A charged or polar group on a protein's surface is already comfortable in water, so a binder that covers it has to offer something as good in return. Oily groups are happy to be buried, but only against a shape that fits. Our target, a nucleotidyltransferase family protein from Desulfonatronum, poses both problems at once, with a site where lysine, arginine, glutamate and glutamine mingle with hydrophobic side chains.

The target's sequence: MIEATTIDPATMQRYRETAKRRFDALARQRDERRTKAWEVAHAAGELLRRRFHARMVWVFGSLLQDGLFHDHSDVDVAALGLRQEDILKAVAAVTSLDSDISVDLVIFEDAPKSLRQIIQAEGRPV

The starting binder, a nanobody: QVQLVESGGGLVQVGGSLRLSCVVSGSDFEYKPIGWYRQAPGKRREMVADIGLFDDTNYAGSVKGRFTISRDNAKKTSYLQMNNVKPEDTGVYYCRLGGYESYWGQGTQVTVSS

Predicted complex (target, then binder):
Amino acid sequence: MIEATTIDPATMQRYRETAKRRFDALARQRDERRTKAWEVAHAAGELLRRRFHARMVWVFGSLLQDGLFHDHSDVDVAALGLRQEDILKAVAAVTSLDSDISVDLVIFEDAPKSLRQIIQAEGRPV
Amino acid sequence: QVQLVESGGGLVQVGGSLRLSCVVSGSDFEYKPIGWYRQAPGKRREMVADIGLFDDTNYAGSVKGRFTISRDNAKKTSYLQMNNVKPEDTGVYYCRLGGYESYWGQGTQVTVSS
Repeated sequence: MIEATTIDPATMQRYRETAKRRFDALARQRDERRTKAWEVAHAAGELLRRRFHARMVWVFGSLLQDGLFHDHSDVDVAALGLRQEDILKAVAAVTSLDSDISVDLVIFEDAPKSLRQIIQAEGRPV
Repeated sequence: QVQLVESGGGLVQVGGSLRLSCVVSGSDFEYKPIGWYRQAPGKRREMVADIGLFDDTNYAGSVKGRFTISRDNAKKTSYLQMNNVKPEDTGVYYCRLGGYESYWGQGTQVTVSS
């Protein structure tokens, strides 16, 4: 029941329906981007292991946490065992996987101790 | 298929020493952190020490300076050297192979007597 006496019920219902459609569309867009981000993450893992011979690849950060991966969030990937001479090529290759989804590649050996501990404790191998 | 087996527990006098071992069977031991936890009767399981890649270690404040964690990747084994043990160190000690998926051992009893 609409409690506002100056706005007719049909007009108020239209406002609510418009707001819900907009909210639902934004939620769908976010969900689709998250799905694509996981596809990119898996492709990055395969590429780093097969082409660059990484011994381990992890996804970490916001992609692993419900509601924390936003429209401009990067996919956070860490790799162990990349050769020094291959690092720039590996970065170029993973950043070329998708035109919209960016991959932030962390070189595990060069990461601060606190980040290495987070990656090992929480990161998902890919 | 991953299995963790602790050993080395037992009775030890206050001020004494004990060395615990955790042998891991399964893949990827060297790429995961491994740690030791303990549980006294009626208490929650608490972290004692862990060790990651590049031998990055962490210790609970109550054991720092007395306990030393190590790992041998070739033997897929973690060790916990317990020195200068105290009555509050009594409990069941568990090893944990950590990471996104984690695995626990069955535990080994450590009892500190005066």

Every structure and binding outcome here is a computed prediction, with nothing measured. Residues are numbered sequentially along each chain, not by an antibody scheme. The nanobody meets the target through its loops CDR1, CDR2 and CDR3, and each round makes one replacement in the best design so far.

Round 1. Might Y to T at position 100, in CDR3, be expected to weaken binding?

Prediction: Yes, much poorer binding is expected. The binder's Y100 lies against G123 and R124 in a target loop, and with threonine the model cannot place the binder reliably. A short, branched side chain probably cannot cover the surface that a flat ring does. The tyrosine stays.

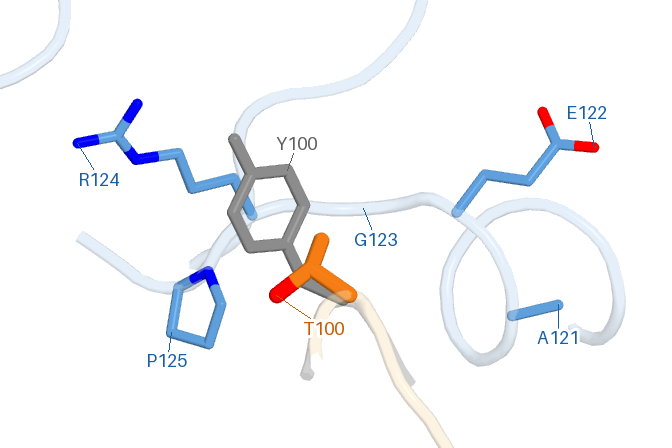
Y to T at position 100 beside target residues A121 to P125, with the old side chain gray, the new one orange and the target's residues blue. The close-ups each come from a single predicted structure, whose polar contacts are dashed; the text follows the consensus of the predictions, so the two can differ.

Round 2. With T to P at position 57, in CDR2, does the binder hold on more tightly?

Prediction: Seemingly not; its grip loosens. The binder's T57 makes a backbone hydrogen bond to the target's K113, whereas the proline variant has no dependable bound position. Proline lacks a backbone NH and restricts the chain's shape, either of which could unsettle this loop. It is dropped.

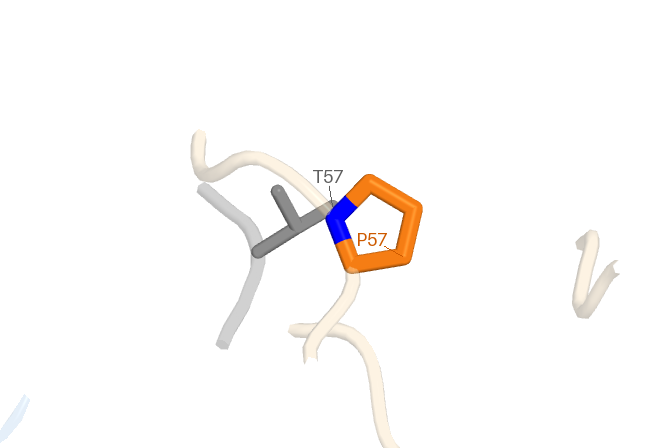
T to P at position 57, with no target residue near enough to draw.

Round 3. True or false: with Y to R at position 31, in CDR1, the binder no longer binds as well as the best design so far.

Prediction: True, it binds far less well. The binder's Y31 rests on the target's R55, M56 and L80, and arginine leaves the docking uncertain. A likely reason is that it brings a positive charge to a partly oily patch that already has one. The starting design stands.

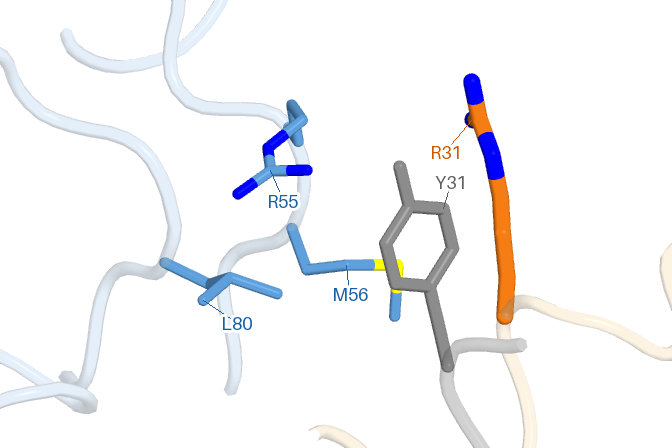
Y to R at position 31, near the target's R55, M56 and L80.

Round 4. Does G to R at position 99, in CDR3, give tighter binding than the best design so far?

Prediction: No; binding is much weaker. The binder's G99 only grazes the target's Q120 and A121, and no convincing complex emerges with arginine. There may be little room here for a long, charged side chain. Glycine remains.

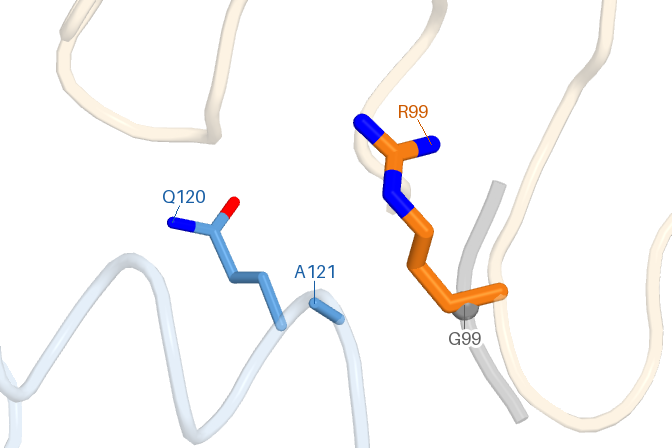
G to R at position 99, next to the target's Q120 and A121.

Round 5. Take G to D at position 99: does it hurt binding?

Prediction: Yes, binding suffers badly. Again, glycine's light touch on the target's Q120 and A121 gives way to an uncertain placement. Since both charges fare poorly, the trouble may be burying any charge here, or losing glycine's small size and flexibility. Aspartate is set aside.

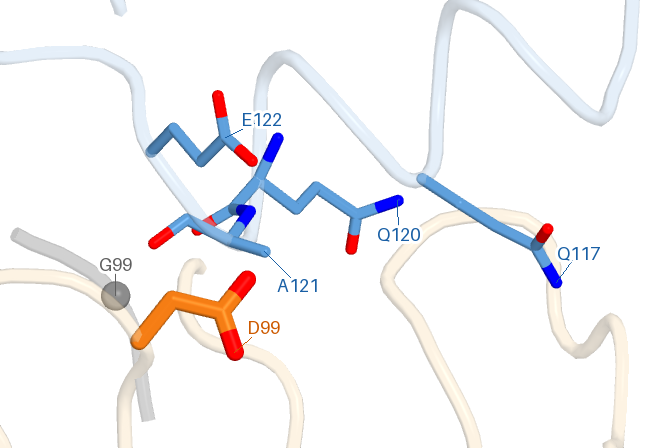
G to D at position 99, laid onto the earlier design's pose, with the target's Q117, Q120, A121 and E122.

Round 6. Might we expect poorer binding from Y to L at position 31?

Prediction: No; it should bind better. Leucine only brushes the target's R55, M56 and L80, where tyrosine packs against them, and the binder's T57 loses its hydrogen bond to the target's K113. These contacts do not explain the gain, though an uncharged, oily side chain plausibly suits this patch. The L31 variant becomes the best design so far.

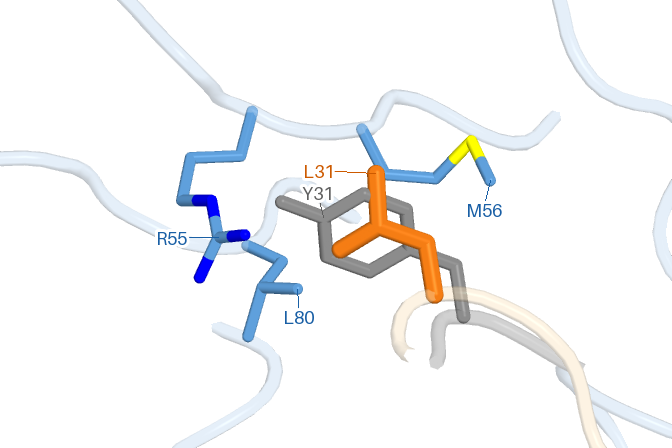
Y to L at position 31, facing the target's R55, M56 and L80.

Round 7. Does L to I at position 53, in CDR2, tighten the binder's hold?

Prediction: Seemingly not; its grip stays similar. The binder's L53 nestles against the target's W58, F108 and Q120, with a backbone hydrogen bond to Q120. Isoleucine, equal in size but branched nearer the backbone, keeps all of this except the contact with F108. The replacement is not taken up.

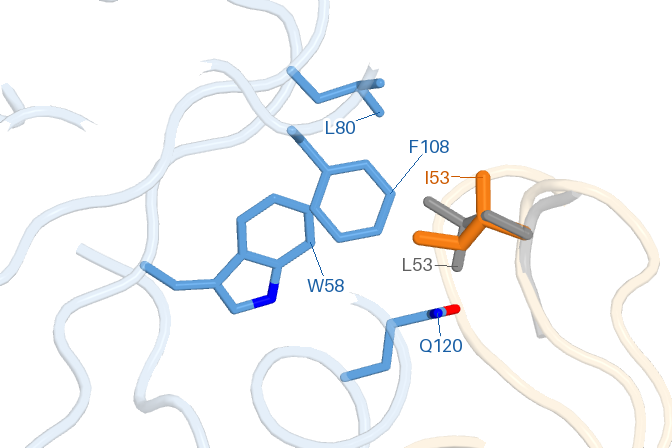
L to I at position 53, among the target's W58, L80, F108 and Q120.

Round 8. True or false: with F to L at position 54, in CDR2, the binder falls behind the best design so far.

Prediction: False; it binds better now. Leucine meets the same target residues as phenylalanine, F108, E109 and R116, and the hydrogen bond from the binder's T57 to the target's K113 returns. Perhaps the smaller hydrophobic side chain lets the loop settle more comfortably. L54 is carried forward alongside L31.

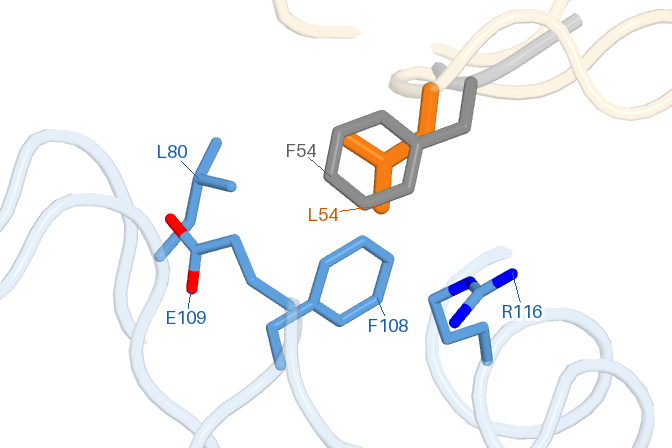
F to L at position 54, with the target's L80, F108, E109 and R116.

Round 9. With L54 now in place, does L to I at position 53 bind more tightly than the best design so far?

Prediction: Yes, it binds more tightly. In this background the binder's L53 no longer packs against the target's F108. Isoleucine restores that contact while keeping W58, Q120 and the backbone hydrogen bond. The same replacement is neutral in round 7, which suggests that positions 53 and 54 have to fit around F108 together. I53 is kept.

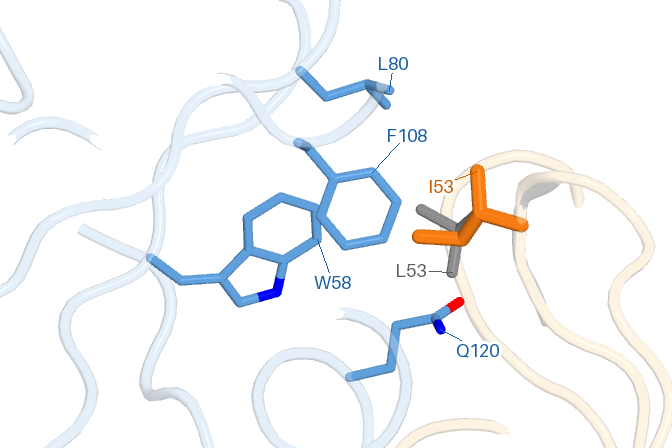
L to I at position 53, shown with the target's W58, L80, F108 and Q120.

Round 10. Does G to W at position 99 hurt binding?

Prediction: Yes, binding suffers. Tryptophan presses against the target's Q120 and A121, which glycine hardly reaches, but the binder's neighbouring Y100 pays for it. By this stage Y100 has a backbone-to-backbone hydrogen bond with the target's A121, and it loses that along with its packing on E122 and G123. The added bulk seems to displace a more useful neighbour, so glycine stays.

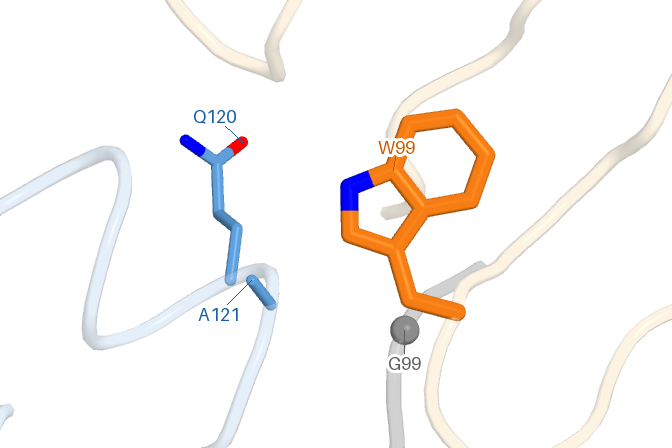
G to W at position 99, beside the target's Q120 and A121.

Round 11. Might D to Q at position 56, in CDR2, be expected to bind more poorly?

Prediction: Yes, far poorer binding is expected. The binder's D56 lies against the target's K113 and forms a salt bridge with R116. Neutral glutamine makes only glancing contact with R116, and the binder's T57 loses its bond to K113 too. The negative charge probably anchors the loop at this positive stretch of helix. Aspartate is retained.

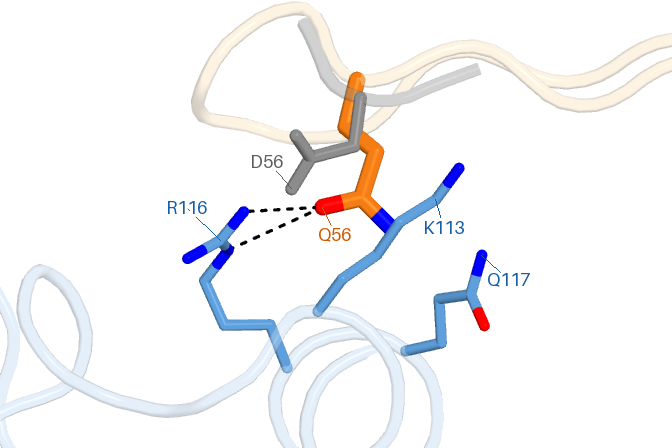
D to Q at position 56, near the target's K113, R116 and Q117.

Round 12. With G to R at position 52, in CDR2, does the binder hold on more tightly?

Prediction: Seemingly not; its grip loosens greatly. Glycine scarcely meets the target's Q120, while arginine packs against both Q117 and Q120. The binder's I53 also picks up the target's L80, although Y100 loses the target's P125. The contacts alone do not account for so large a drop; crowding or an unpaired charge may be responsible. G52 stays.

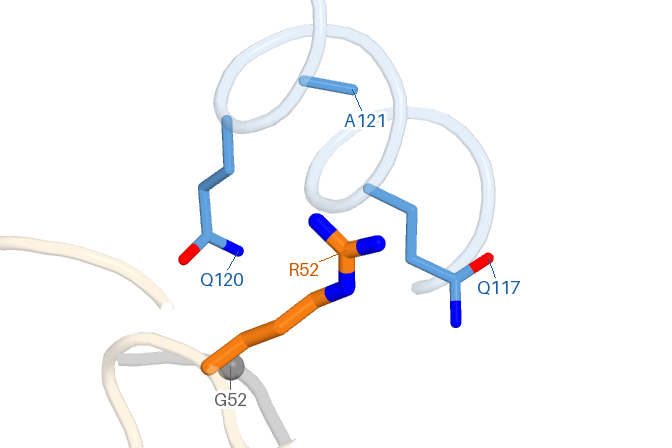
G to R at position 52, with the target's Q117, Q120 and A121.

Round 13. True or false: with I to D at position 53, the binder no longer matches the best design so far.

Prediction: True, it binds much less well. Isoleucine sits against the target's W58, F108 and Q120, but with aspartate the model finds no trustworthy arrangement. Pulling a carboxylate out of water and setting it against aromatic rings is likely to be costly. Isoleucine keeps its place.

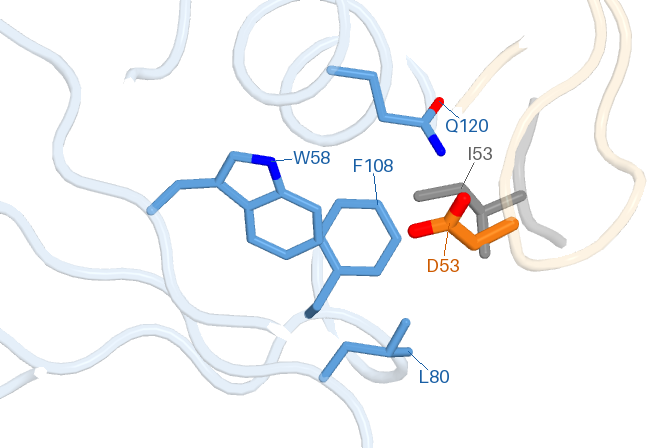
I to D at position 53, among the target's W58, L80, F108 and Q120.

Round 14. Does Y to F at position 100 give tighter binding than the best design so far?

Prediction: No, binding is essentially unchanged. Phenylalanine preserves the backbone hydrogen bond with the target's A121 and the packing along E122, G123, R124 and P125. Read alongside the threonine result, this suggests that the ring matters and its hydroxyl adds little. With nothing gained, tyrosine remains.

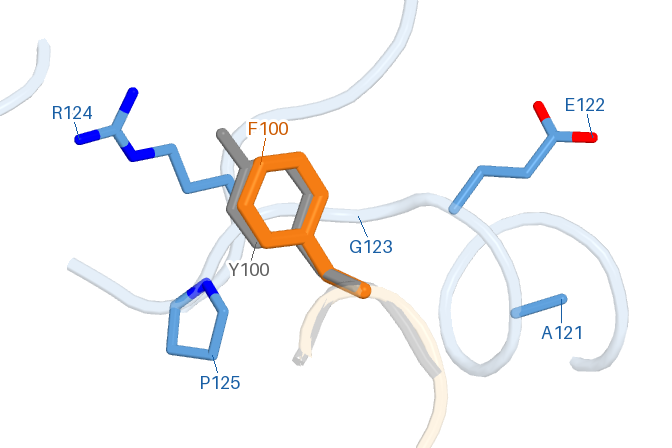
Y to F at position 100, along target residues A121 to P125.

Round 15. And T to S at position 57: does it hurt binding?

Prediction: No, it's essentially neutral. Serine makes the same backbone hydrogen bond to the target's K113. Threonine's extra methyl group appears dispensable, as one would expect for a contact made through the main chain. The design keeps T57.

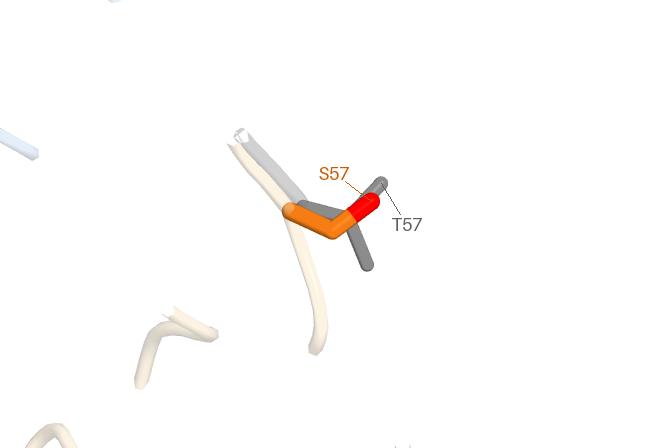
T to S at position 57, with no target residue close enough to show.

Round 16. Might L to P at position 54 be expected to weaken binding?

Prediction: Yes, much poorer binding is expected. Leucine packs against the target's F108, E109 and R116, whereas proline makes no lasting contact, and the binder's I53 comes away from the target's W58. Proline probably both falls short of the surface and distorts the loop. Leucine stays.

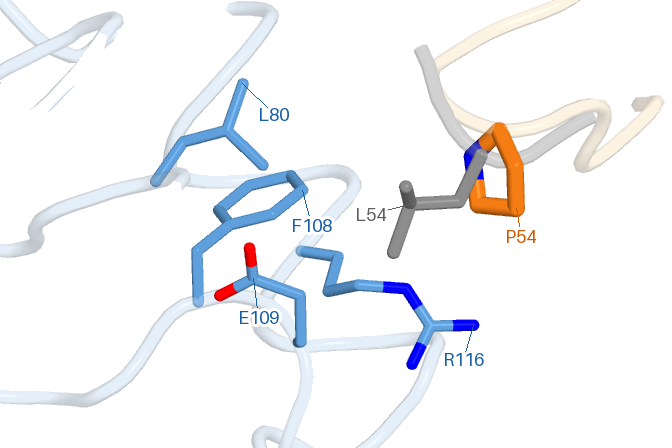
L to P at position 54, near the target's L80, F108, E109 and R116.

The best design overall is the one from round 9, carrying Y to L at position 31, L to I at position 53 and F to L at position 54. It is predicted to bind far better than the starting nanobody, and its interface is modelled with confidence.

Its sequence: QVQLVESGGGLVQVGGSLRLSCVVSGSDFELKPIGWYRQAPGKRREMVADIGILDDTNYAGSVKGRFTISRDNAKKTSYLQMNNVKPEDTGVYYCRLGGYESYWGQGTQVTVSS

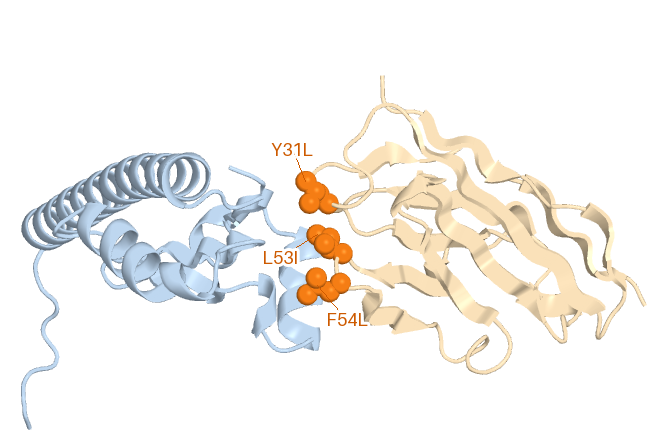
The whole final complex, with the target pale blue, the binder pale orange and the side chains that differ from the start as orange spheres.

So what does this target want? In CDR2, the predictions favor a pair of medium-sized hydrophobic side chains: I53 against the target's W58, F108 and Q120, with its backbone bonded to Q120, and L54 against F108, E109 and R116. They are best judged together. Beside them, a negative charge at binder position 56 pairs with the target's R116, and either threonine or serine at 57 supports the backbone bond to K113.

In CDR1, the predictions favor leucine at 31, which in the final model packs against the target's R55 and M56. The binder's E30 forms a salt bridge with R55 and its P33 rests on Q120, though neither is tested by replacement. In CDR3, they favor an aromatic ring at 100, tyrosine or phenylalanine, lying along the target's E122 to P125 with its backbone bonded to A121.

They argue against arginine at binder position 31, aspartate at 53, proline at 54 or 57, a neutral glutamine at 56 and a small residue such as threonine at 100. They also favor leaving the glycines at 52 and 99 alone: every larger side chain tried there is predicted to weaken binding, even those that touch more of the target.